Q: Which surface of the target does the binder cover? The target is the acyl-coenzyme A thioesterase PaaI from Bacteroidota, and the binder is a nanobody.

Target sequence: MIVENHIQKDEFAKLIGIEILEAYNGYAKMRMPITKNHLNGLGSVQGGALFTLADYTMGAASNSMGGECVTLNAQIDYFRGKSEGVLISIAKPVKQGKTIILYDVEVRMEDTDQLIAVFRGTAFRKR

Starting nanobody: QVQLVESGGGSVQAGGSLRLSCAASGTLSDFNRVGWFRQAPGKEREGVAALNTKYGSTYYADSVKGRFTVSLDNAKNTVYLQMNSLKPEDTALYYCAATDNRDGRVLDPNDYDYWGQGTQVTVSA

Modelled complex:
């Protein structure tokens, strides 16, 4: 189930190939196949691409409950470098307030479920 | 201790089909991955097909893509390998395997912890 809203209009997410699998009730799941355009100079997925995937996943999750949510802050920890395969990103709320929603996002490999990165972010509901 | 038991092996002519089954004493969907491996005489064991139980995604060796399909039936607690368009080079002892290892590779036999005894598949020209 994917709630229709402004999140589908994100051109940067489209540019890097993020696919929305689920986005509803404060939850979201994304898929991103790794391409050469994601790779840093060492041949691994760039940290910024992983951050964008996780942040977009939180954005879809928070905006799935109505209103307009933006990222207030976030932190990401990177555990593994990968050069190929498919990434899965899942956002789940940790604490749901009316204006402030705290999220955990995990980025994992589709084939092995290997943990690639963890992201902790705060979504801010503007309206 | 988890036990895996393969069945459905046998002899077929080239171009034929077989469906292998693997039953388990423990719940297969509790493992990270379940898969099929094979070993021909004088060769090393190689990955054939695997399924990630969390995402339902499937992965295949290049030599079997488009011909073989791996699936998991949670209700029957059974993993299947549907083998179509069989060739003589598919002749091997086929093993079911499972693992909780998230740090390995999807089709590497060294990354799987639990193994069945194997079922023979023989494909004649």
């Amino acid at each position: 189930m994917i709630v229709e809203n402004h999140i589908q209009k994100d051109e940067f997410a489209k540019l890097i190939g993020i696919e929305i699998l689920e986005a509803y009730n404060g939850y979201a799941k994304m898929r991103m196949p790794i391409t050469k355009n994601h790779l840093n100079g060492l041949g691994s997925v760039q940290g910024g691409a992983l951050f964008t995937l996780a942040d977009y996943t939180m954005g879809a999750a928070s905006n799935s409950m109505g209103g307009e949510c933006v990222t207030l802050n976030a932190q990401i920890d990177y555990f593994r470098g990968k050069s190929e395969g498919v990434l899965i990103s899942i956002a789940k709320p940790v604490k749901q307030g009316k204006t402030i929603i705290l999220y955990d996002v995990e980025v994992r490999m589709e084939d092995t479920d290997q943990l690639i990165a963890v992201f902790r972010g705060t979504a801010f509901r503007k309206r | 201790q988890v036990q895996l038991v393969e069945s459905g092996g046998g002899s077929v002519q080239a171009g034929g089909s077989l469906r292998l089954s693997c039953a388990a004493s423990g719940t297969l969907s509790d493992f990270n991955r379940v898969g099929w491996f094979r070993q021909a005489p004088g060769k090393e064991r190689e990955g054939v097909a695997a399924l990630n139980t969390k995402y339902g995604s499937t992965y295949y060796a290049d030599s079997v893509k488009g011909r073989f399909t791996v699936s998991l039936d949670n209700a029957k607690n059974t993993v299947y390998l549907q083998m179509n368009s069989l060739k003589p080079e598919d002749t091997a002892l086929y093993y079911c395997a499972a693992t909780d290892n998230r740090d390995g590779r999807v089709l590497d036999p060294n990354d799987y912890d639990y193994w069945g005894q194997g079922t023979q598949v023989t494909v004649s020209a």

A: It covers mainly the acidic loop formed by the target's Glu110, Asp111, Thr112, Asp113 and Gln114, with Lys29, Arg80, Ile88 and Arg108 around it. Residues are numbered sequentially along each chain, without an antibody numbering scheme. However plausible they sound, the structures and binding effects here are computed, not measured.

Q: Each trial changes the parent, meaning the best design so far. With aspartate in place of Asn52 in CDR2 and glutamate in place of Arg102 in CDR3, is predicted binding stronger or weaker?

A: Much weaker, with no reliable pose. In the parent, Asn52 hydrogen-bonds to the backbone of the target's Asp111, and Arg102 forms a salt bridge with its Asp113. Both replacements bring negative charge to an acidic loop, so repulsion is a likely cause.

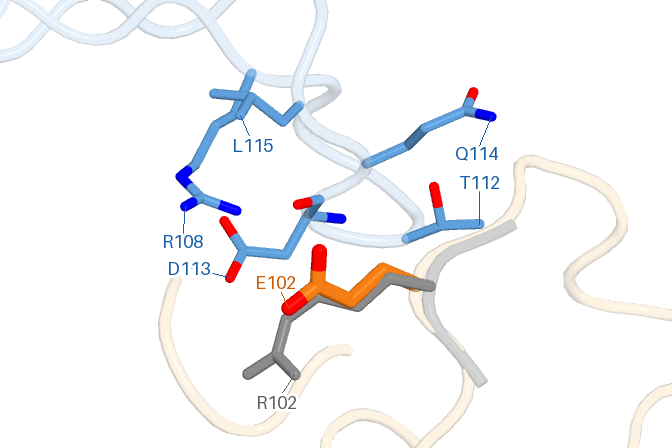
Glutamate in place of Arg102, laid onto the parent's pose near the target's Arg108 and Asp113, with the old side chain gray, the new one orange and target residues blue. Only one of the repeated predictions is pictured each time, with dashes for its possible hydrogen bonds; the text follows the consensus of the predictions, so the two can differ.

Q: Do glycine in place of Asn52 and glutamate in place of Asp103 strengthen binding?

A: No, predicted binding gets far weaker, and the pose is uncertain. Glycine has no side chain to reach the target's Asp111. Glutamate keeps the charge that pairs Asp103 with the target's Arg80, but holds it farther out. Either change could be responsible.

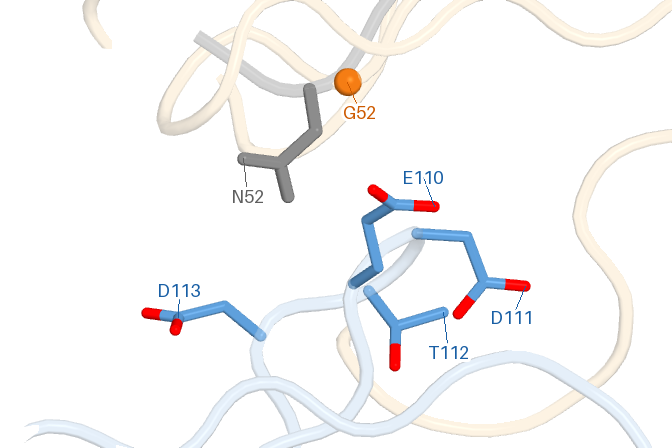
Glycine in place of Asn52, beside the target's loop from Glu110 to Asp113.

Q: Is lysine in place of both Asn52 and Arg102 predicted to improve on the parent?

A: No, it is a large step backward, with no dependable pose. Positive charge alone evidently does not satisfy this acidic loop. Lysine may be too long for Asn52's backbone hydrogen bond, or may poorly mimic arginine's flat tip against the target's Asp113.

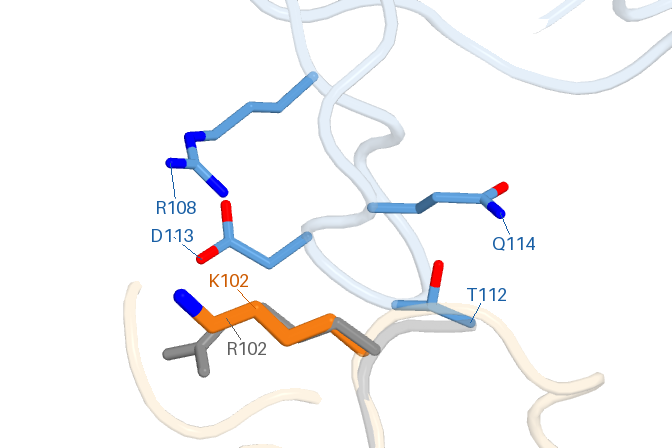
Lysine in place of Arg102, laid onto the parent's pose near the target's Arg108 and Asp113.

Q: Say we put phenylalanine in place of Ser57. Gain, loss or no real change?

A: A large predicted loss. The binder's Ser57 lies against the target's Glu110 and hydrogen-bonds to its backbone. Phenylalanine cannot make that bond and probably crowds the spot, and no convincing pose emerges.

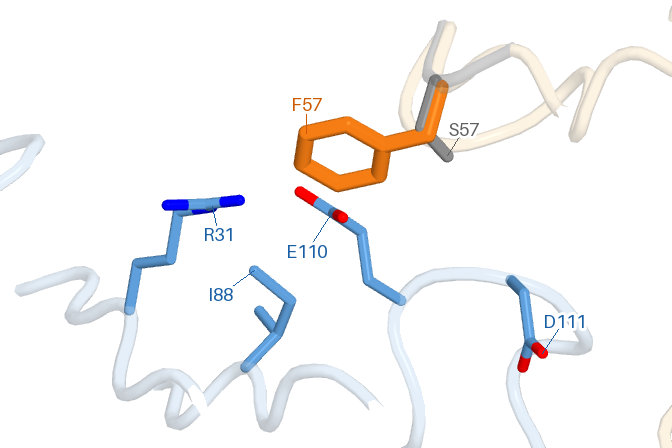
Phenylalanine in place of Ser57, laid onto the parent's pose near the target's Ile88 and Glu110.

Q: Which way does affinity move with asparagine in place of Tyr55 and proline in place of Tyr59?

A: Sharply downward in the prediction, with no settled pose. Tyr55 rests on the target's Lys29, Ile88, Glu110 and Asp113, hydrogen-bonding to the last, while Tyr59 bonds to Glu110 and the Asp111 backbone. Losing both rings probably strips away much of CDR2's contact surface, and proline may also distort the strand.

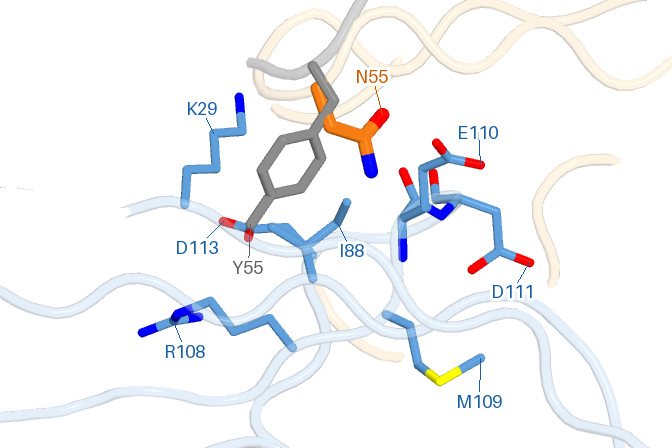
Asparagine in place of Tyr55, laid onto the parent's pose near the target's Lys29, Ile88, Glu110 and Asp113.

Q: Stronger or weaker with tyrosine in place of the binder's Val106?

A: Far weaker, as modelled, and the binder cannot be placed with confidence. This CDR3 valine sits against the target's Asp111, where there may be too little room for an aromatic ring.

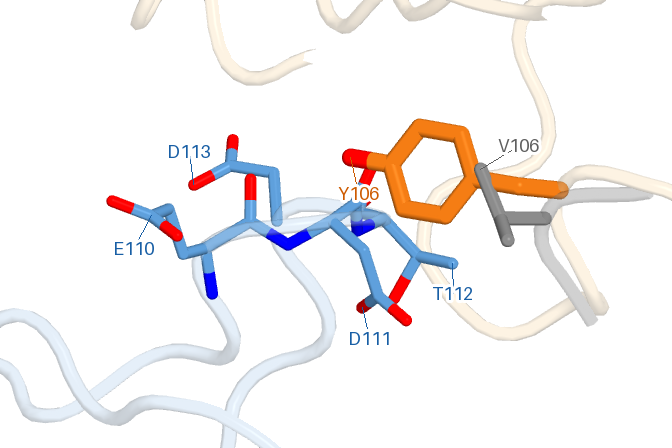
Tyrosine in place of Val106, laid onto the parent's pose near the target's Asp111 and Thr112.

Q: Does serine in place of Asp103 strengthen binding?

A: Yes, it is predicted to, and this variant becomes the parent. The contacts do not explain it. Aspartate's salt bridge to the target's Arg80 and hydrogen bond to Gln114 disappear, and serine only grazes Thr112 and Gln114. The binder's Arg102 also loses its backbone bond to Thr112. Shedding a negative charge near the acidic loop may outweigh these losses.

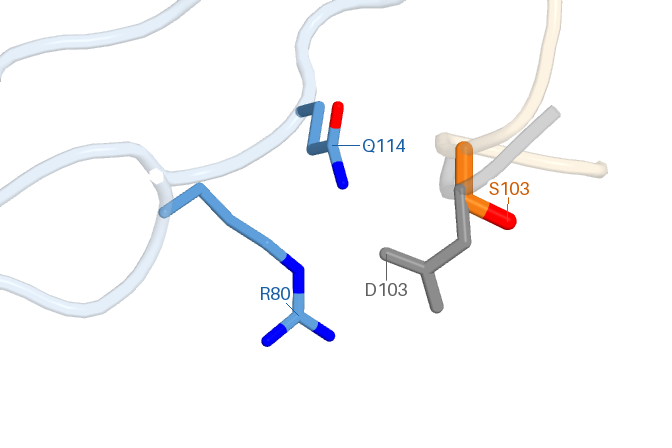
Serine in place of Asp103, with the target's Arg80 and Gln114.

Q: In CDR1, are aspartate in place of Asn32 and lysine in place of Arg33 an improvement on that parent?

A: Yes, a predicted improvement, and both are carried forward. The old residues contacted the target's Thr112. Now the pose shifts: Asp32 forms a salt bridge with the target's Arg108, and Lys33 forms one with Asp113 while also bonding to its backbone. Each new residue lies near a like charge too, but the complementary pairing probably dominates. Neither can be credited alone.

In CDR2, Asn52 moves from the target's Asp111 to Asp113, and Lys54 trades its unfavorable closeness to Arg108 for a salt bridge with the target's Glu106.

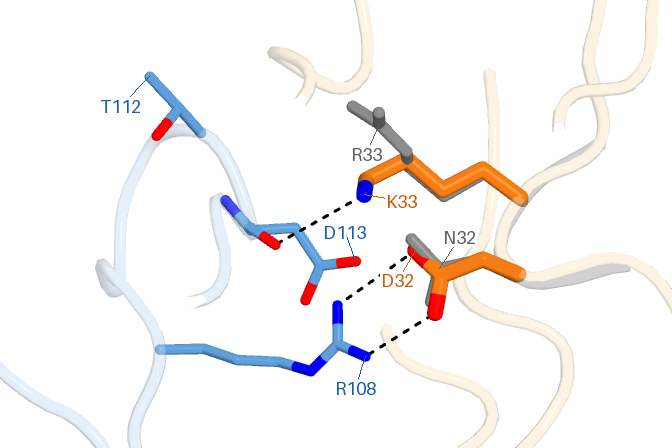
Aspartate in place of Asn32 and lysine in place of Arg33, with the old binder laid onto the new pose beside the target's Arg108, Thr112 and Asp113.

Q: Suppose we put phenylalanine in place of Tyr59 and proline in place of Arg102. Gain, loss or no real change?

A: No real change is predicted, so the parent stays. Phenylalanine still lies against the target's Asp111 and Asp113, though without tyrosine's hydrogen bond to Asp113. Proline preserves the packing and backbone bond with the target's Leu115. It gives up arginine's salt bridge to Glu106 but also removes a positive charge near Arg108, and those effects may cancel.

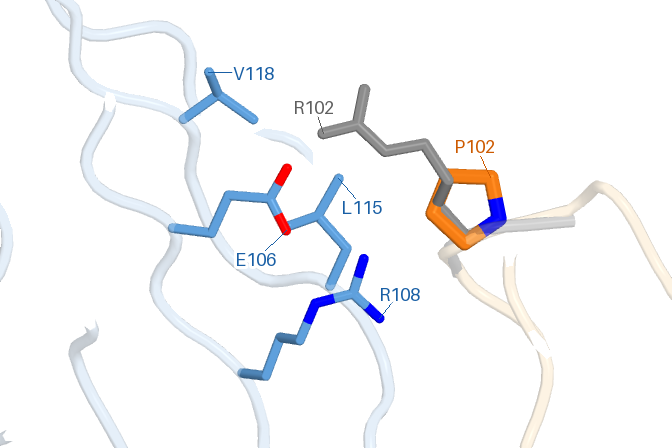
Proline in place of Arg102, with the target's Glu106, Arg108 and Leu115.

Q: Where does affinity go with tyrosine in place of Asp32?

A: Steeply downward in the prediction, leaving no trustworthy pose. A bulky, neutral ring cannot reproduce the salt bridge to the target's Arg108, which suggests that this small acid helps anchor the shifted pose.

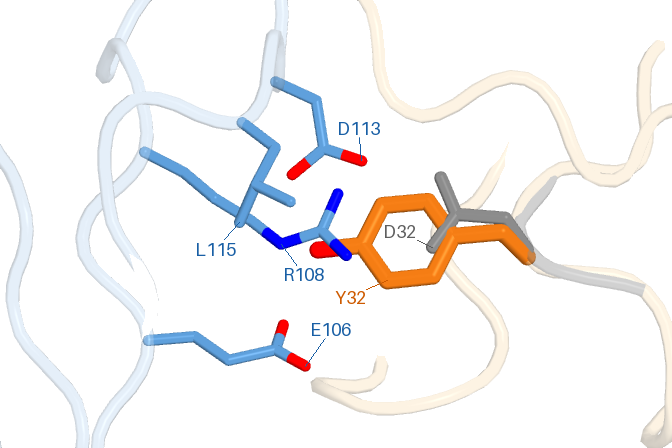
Tyrosine in place of Asp32, laid onto the parent's pose near the target's Arg108 and Asp113.

Q: Take histidine in place of Tyr55, leucine in place of Arg102, tyrosine in place of Ser103 and alanine in place of Gly104. Stronger or weaker?

A: Much weaker, by prediction. In the parent's shifted pose, Tyr55 lies across the target's Ile90, Lys92 and Glu106 and hydrogen-bonds to Glu106; histidine keeps only Ile90. Leu102 holds on to the target's Leu115 but loses the salt bridge. Tyr103 adds packing against the target's Phe79 and Arg80, and Ala104, like glycine, hardly touches anything. The reduced contact at position 55 is a plausible cause, though it is not isolated.

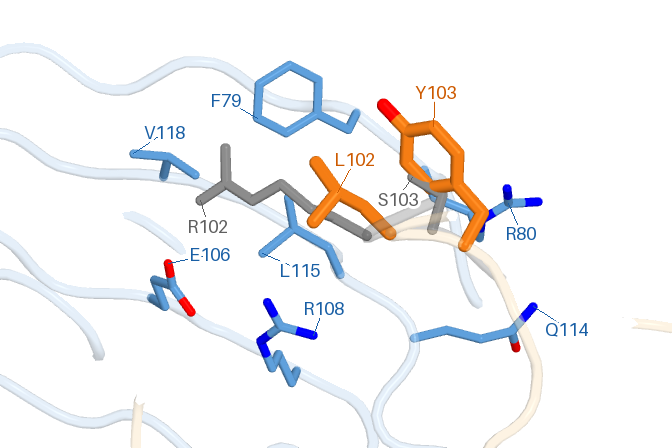
Leucine in place of Arg102 and tyrosine in place of Ser103, with the target's Phe79, Arg80, Glu106 and Leu115.

Q: Is binding strengthened by tyrosine in place of Asp32 together with lysine in place of Val106?

A: No, it is predicted to be far weaker, without a credible pose. The parent's Val106 now rests on the target's Thr112 and Asp113, with a backbone bond to Thr112. Tyr32 is already damaging alone, so this shows only that lysine does not rescue it.

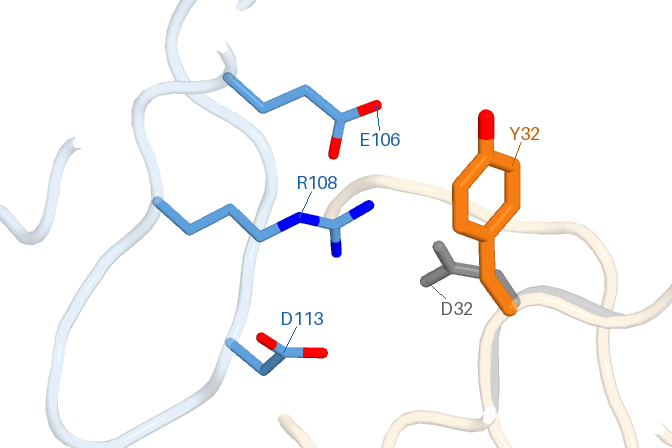
Tyrosine in place of Asp32, laid onto the parent's pose near the target's Glu106, Arg108 and Asp113.

Q: Would glutamate in place of Asp32, methionine in place of Asn52, tryptophan in place of Arg105 and proline in place of Val106 improve on the parent?

A: No, the prediction is a large step backward, with the pose unresolved. Glutamate lengthens the partner of the target's Arg108, methionine gives up the hydrogen bond to Asp113, and tryptophan adds bulk where Arg105 meets Thr112 and Gln114. Proline lacks a backbone NH, so it could break the bond to Thr112. Any of these might contribute.

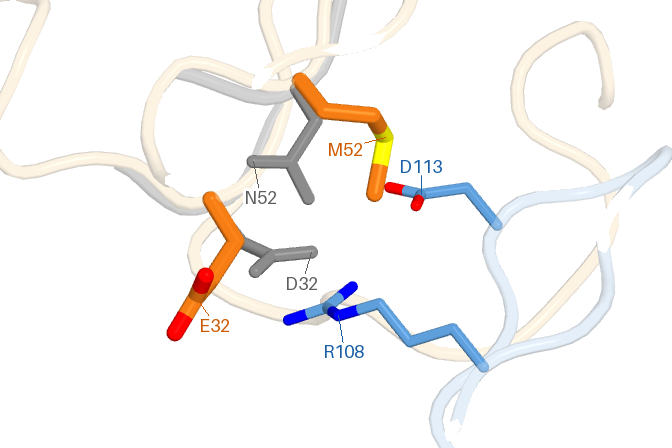
Glutamate in place of Asp32 and methionine in place of Asn52, laid onto the parent's pose by the target's Arg108 and Asp113.

Q: Say we introduce tryptophan in place of Asp32 and serine in place of Tyr55. Gain, loss or no real change?

A: A heavy predicted loss, with no clear pose. Tryptophan cannot form the salt bridge to the target's Arg108, and serine is probably too short to span Ile90, Lys92 and Glu106.

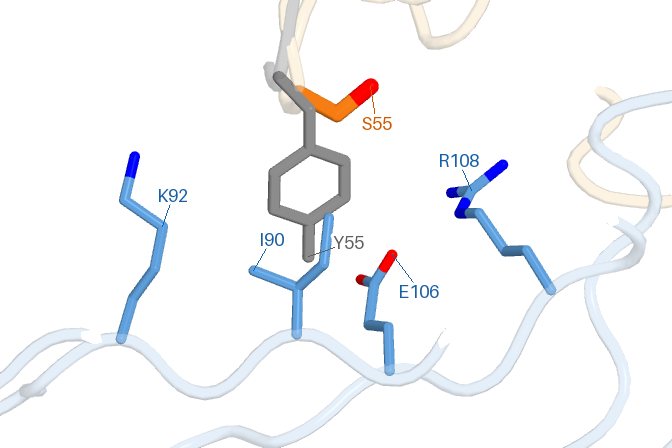
Serine in place of Tyr55, laid onto the parent's pose near the target's Ile90, Lys92 and Glu106.

Q: Which way does affinity move with only phenylalanine in place of Tyr59?

A: It is predicted to stay about where it is, and the parent is kept. The ring still covers the target's Asp111 and Asp113, so the hydroxyl's bond to Asp113 appears dispensable in this pose.

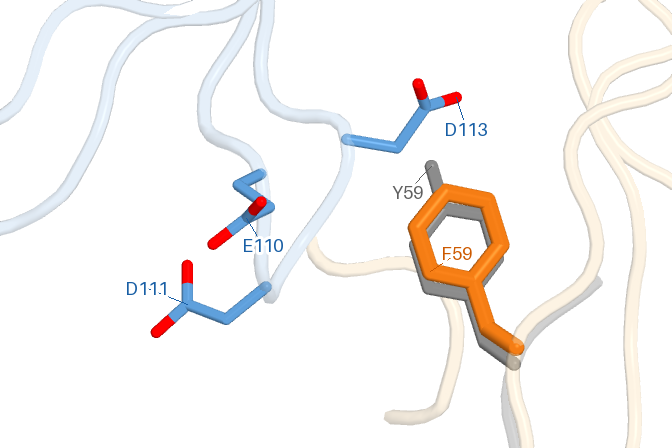
Phenylalanine in place of Tyr59, with the target's Glu110, Asp111 and Asp113.

Q: Consider histidine in place of Asp32, glutamine in place of Tyr55, and asparagine in place of both Ser103 and Arg105. Stronger or weaker?

A: Far weaker, as computed. His32 makes a hydrogen bond to the target's Arg108 instead of a salt bridge, and Gln55 only brushes the patch that tyrosine covers. The binder's Lys54 loses its bridge to Glu106, Lys33 its packing on Asp113, and Arg102 its backbone bond to Leu115. Asn105 retains the target's Thr112 and Gln114, and Asn103 picks up Arg80 and Leu115, but these and other new contacts apparently cannot compensate.

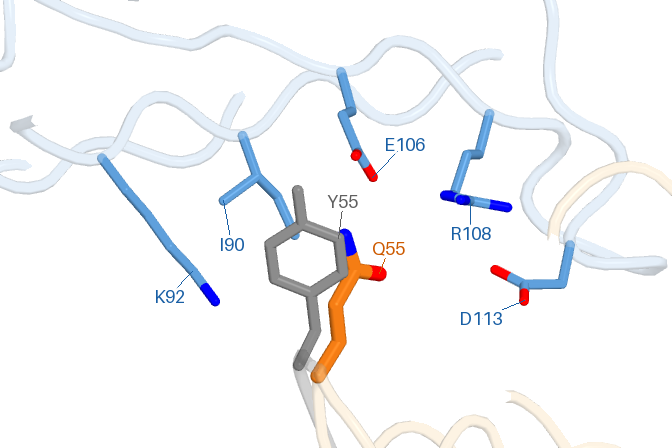
Glutamine in place of Tyr55, with the target's Ile90, Lys92, Glu106 and Arg108.

Q: Does tyrosine in place of Arg102 strengthen binding?

A: No, predicted binding becomes much weaker, and no pose is dependable. The salt bridge to the target's Glu106 is an unlikely explanation by itself, because the proline variant does without it. More probably, the rigid, bulky ring fits poorly beside the target's Leu115.

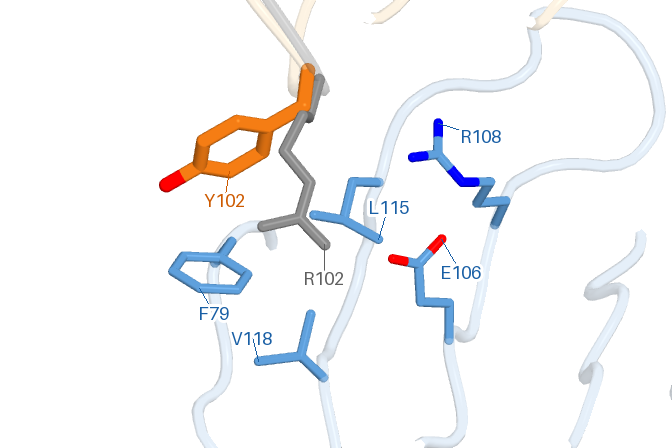
Tyrosine in place of Arg102, laid onto the parent's pose near the target's Phe79, Glu106, Arg108 and Leu115.

Q: Do phenylalanine in place of Tyr59, leucine in place of Asp100, proline in place of Arg102 and glutamine in place of Ser103 improve on the parent?

A: Yes, they are a predicted improvement, and all are kept. Phe59 and Pro102 retain their contacts with the target's acidic loop and Leu115, respectively. That pair alone makes little difference, which points to Leu100, Gln103 or the combination. The contacts offer no explanation: position 100 has no steady target contact before or after, and Gln103 keeps serine's backbone bond to the target's Gln114. Removing another acid or altering CDR3's shape might help.

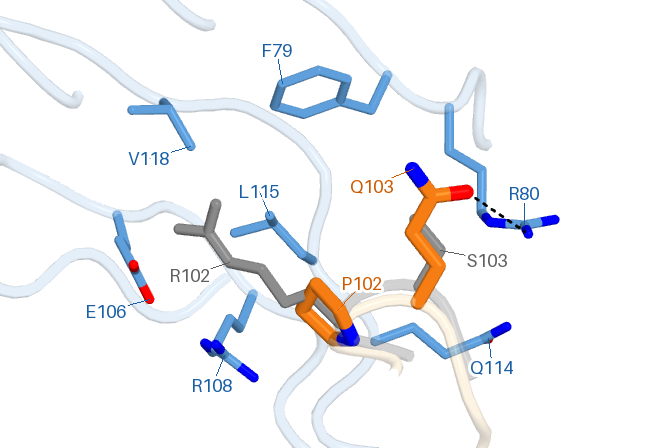
Proline in place of Arg102 and glutamine in place of Ser103, with the target's Arg80, Glu106, Gln114 and Leu115.

Q: Which design is best overall?

A: That last one, carrying Asp32, Lys33, Phe59, Leu100, Pro102 and Gln103. It is predicted to bind far better than the starting nanobody, with a confidently modelled interface.

Final sequence: QVQLVESGGGSVQAGGSLRLSCAASGTLSDFDKVGWFRQAPGKEREGVAALNTKYGSTFYADSVKGRFTVSLDNAKNTVYLQMNSLKPEDTALYYCAATLNPQGRVLDPNDYDYWGQGTQVTVSA

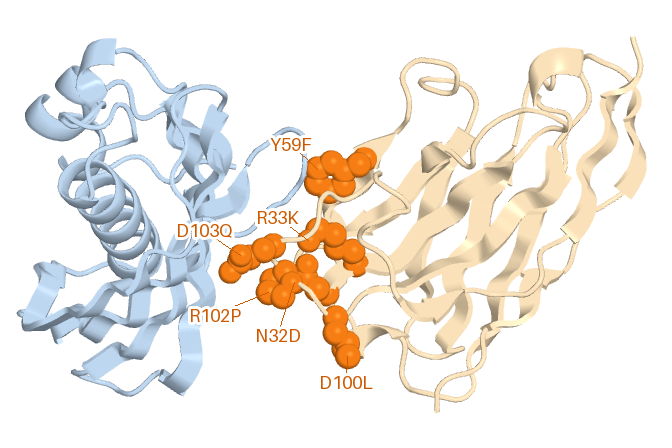
The whole final complex, with the target pale blue, the binder pale orange and side chains that differ from the start as orange spheres.

Q: What does this target want from a binder?

A: The predictions favor charges matched to individual partners: a short acid at binder position 32 for the target's Arg108, lysine at 33 for Asp113, and lysine at 54 for Glu106. They favor keeping Asn52 to hydrogen-bond with Asp113, and Tyr55 to cover Ile90, Lys92 and Glu106. At binder position 59, either tyrosine or phenylalanine serves.

In CDR3, the favored arrangement uses backbone bonds from Pro102, Gln103 and Val106 to the target's Leu115, Gln114 and Thr112, with the binder's Arg105 packed alongside and neutral residues at 100 and 103.

The predictions disfavor aromatic rings at binder positions 32 and 102 and, in the starting pose, at 57 and 106. Every variant that replaces Asn52 or Tyr55 also fares much worse, although always with other replacements present.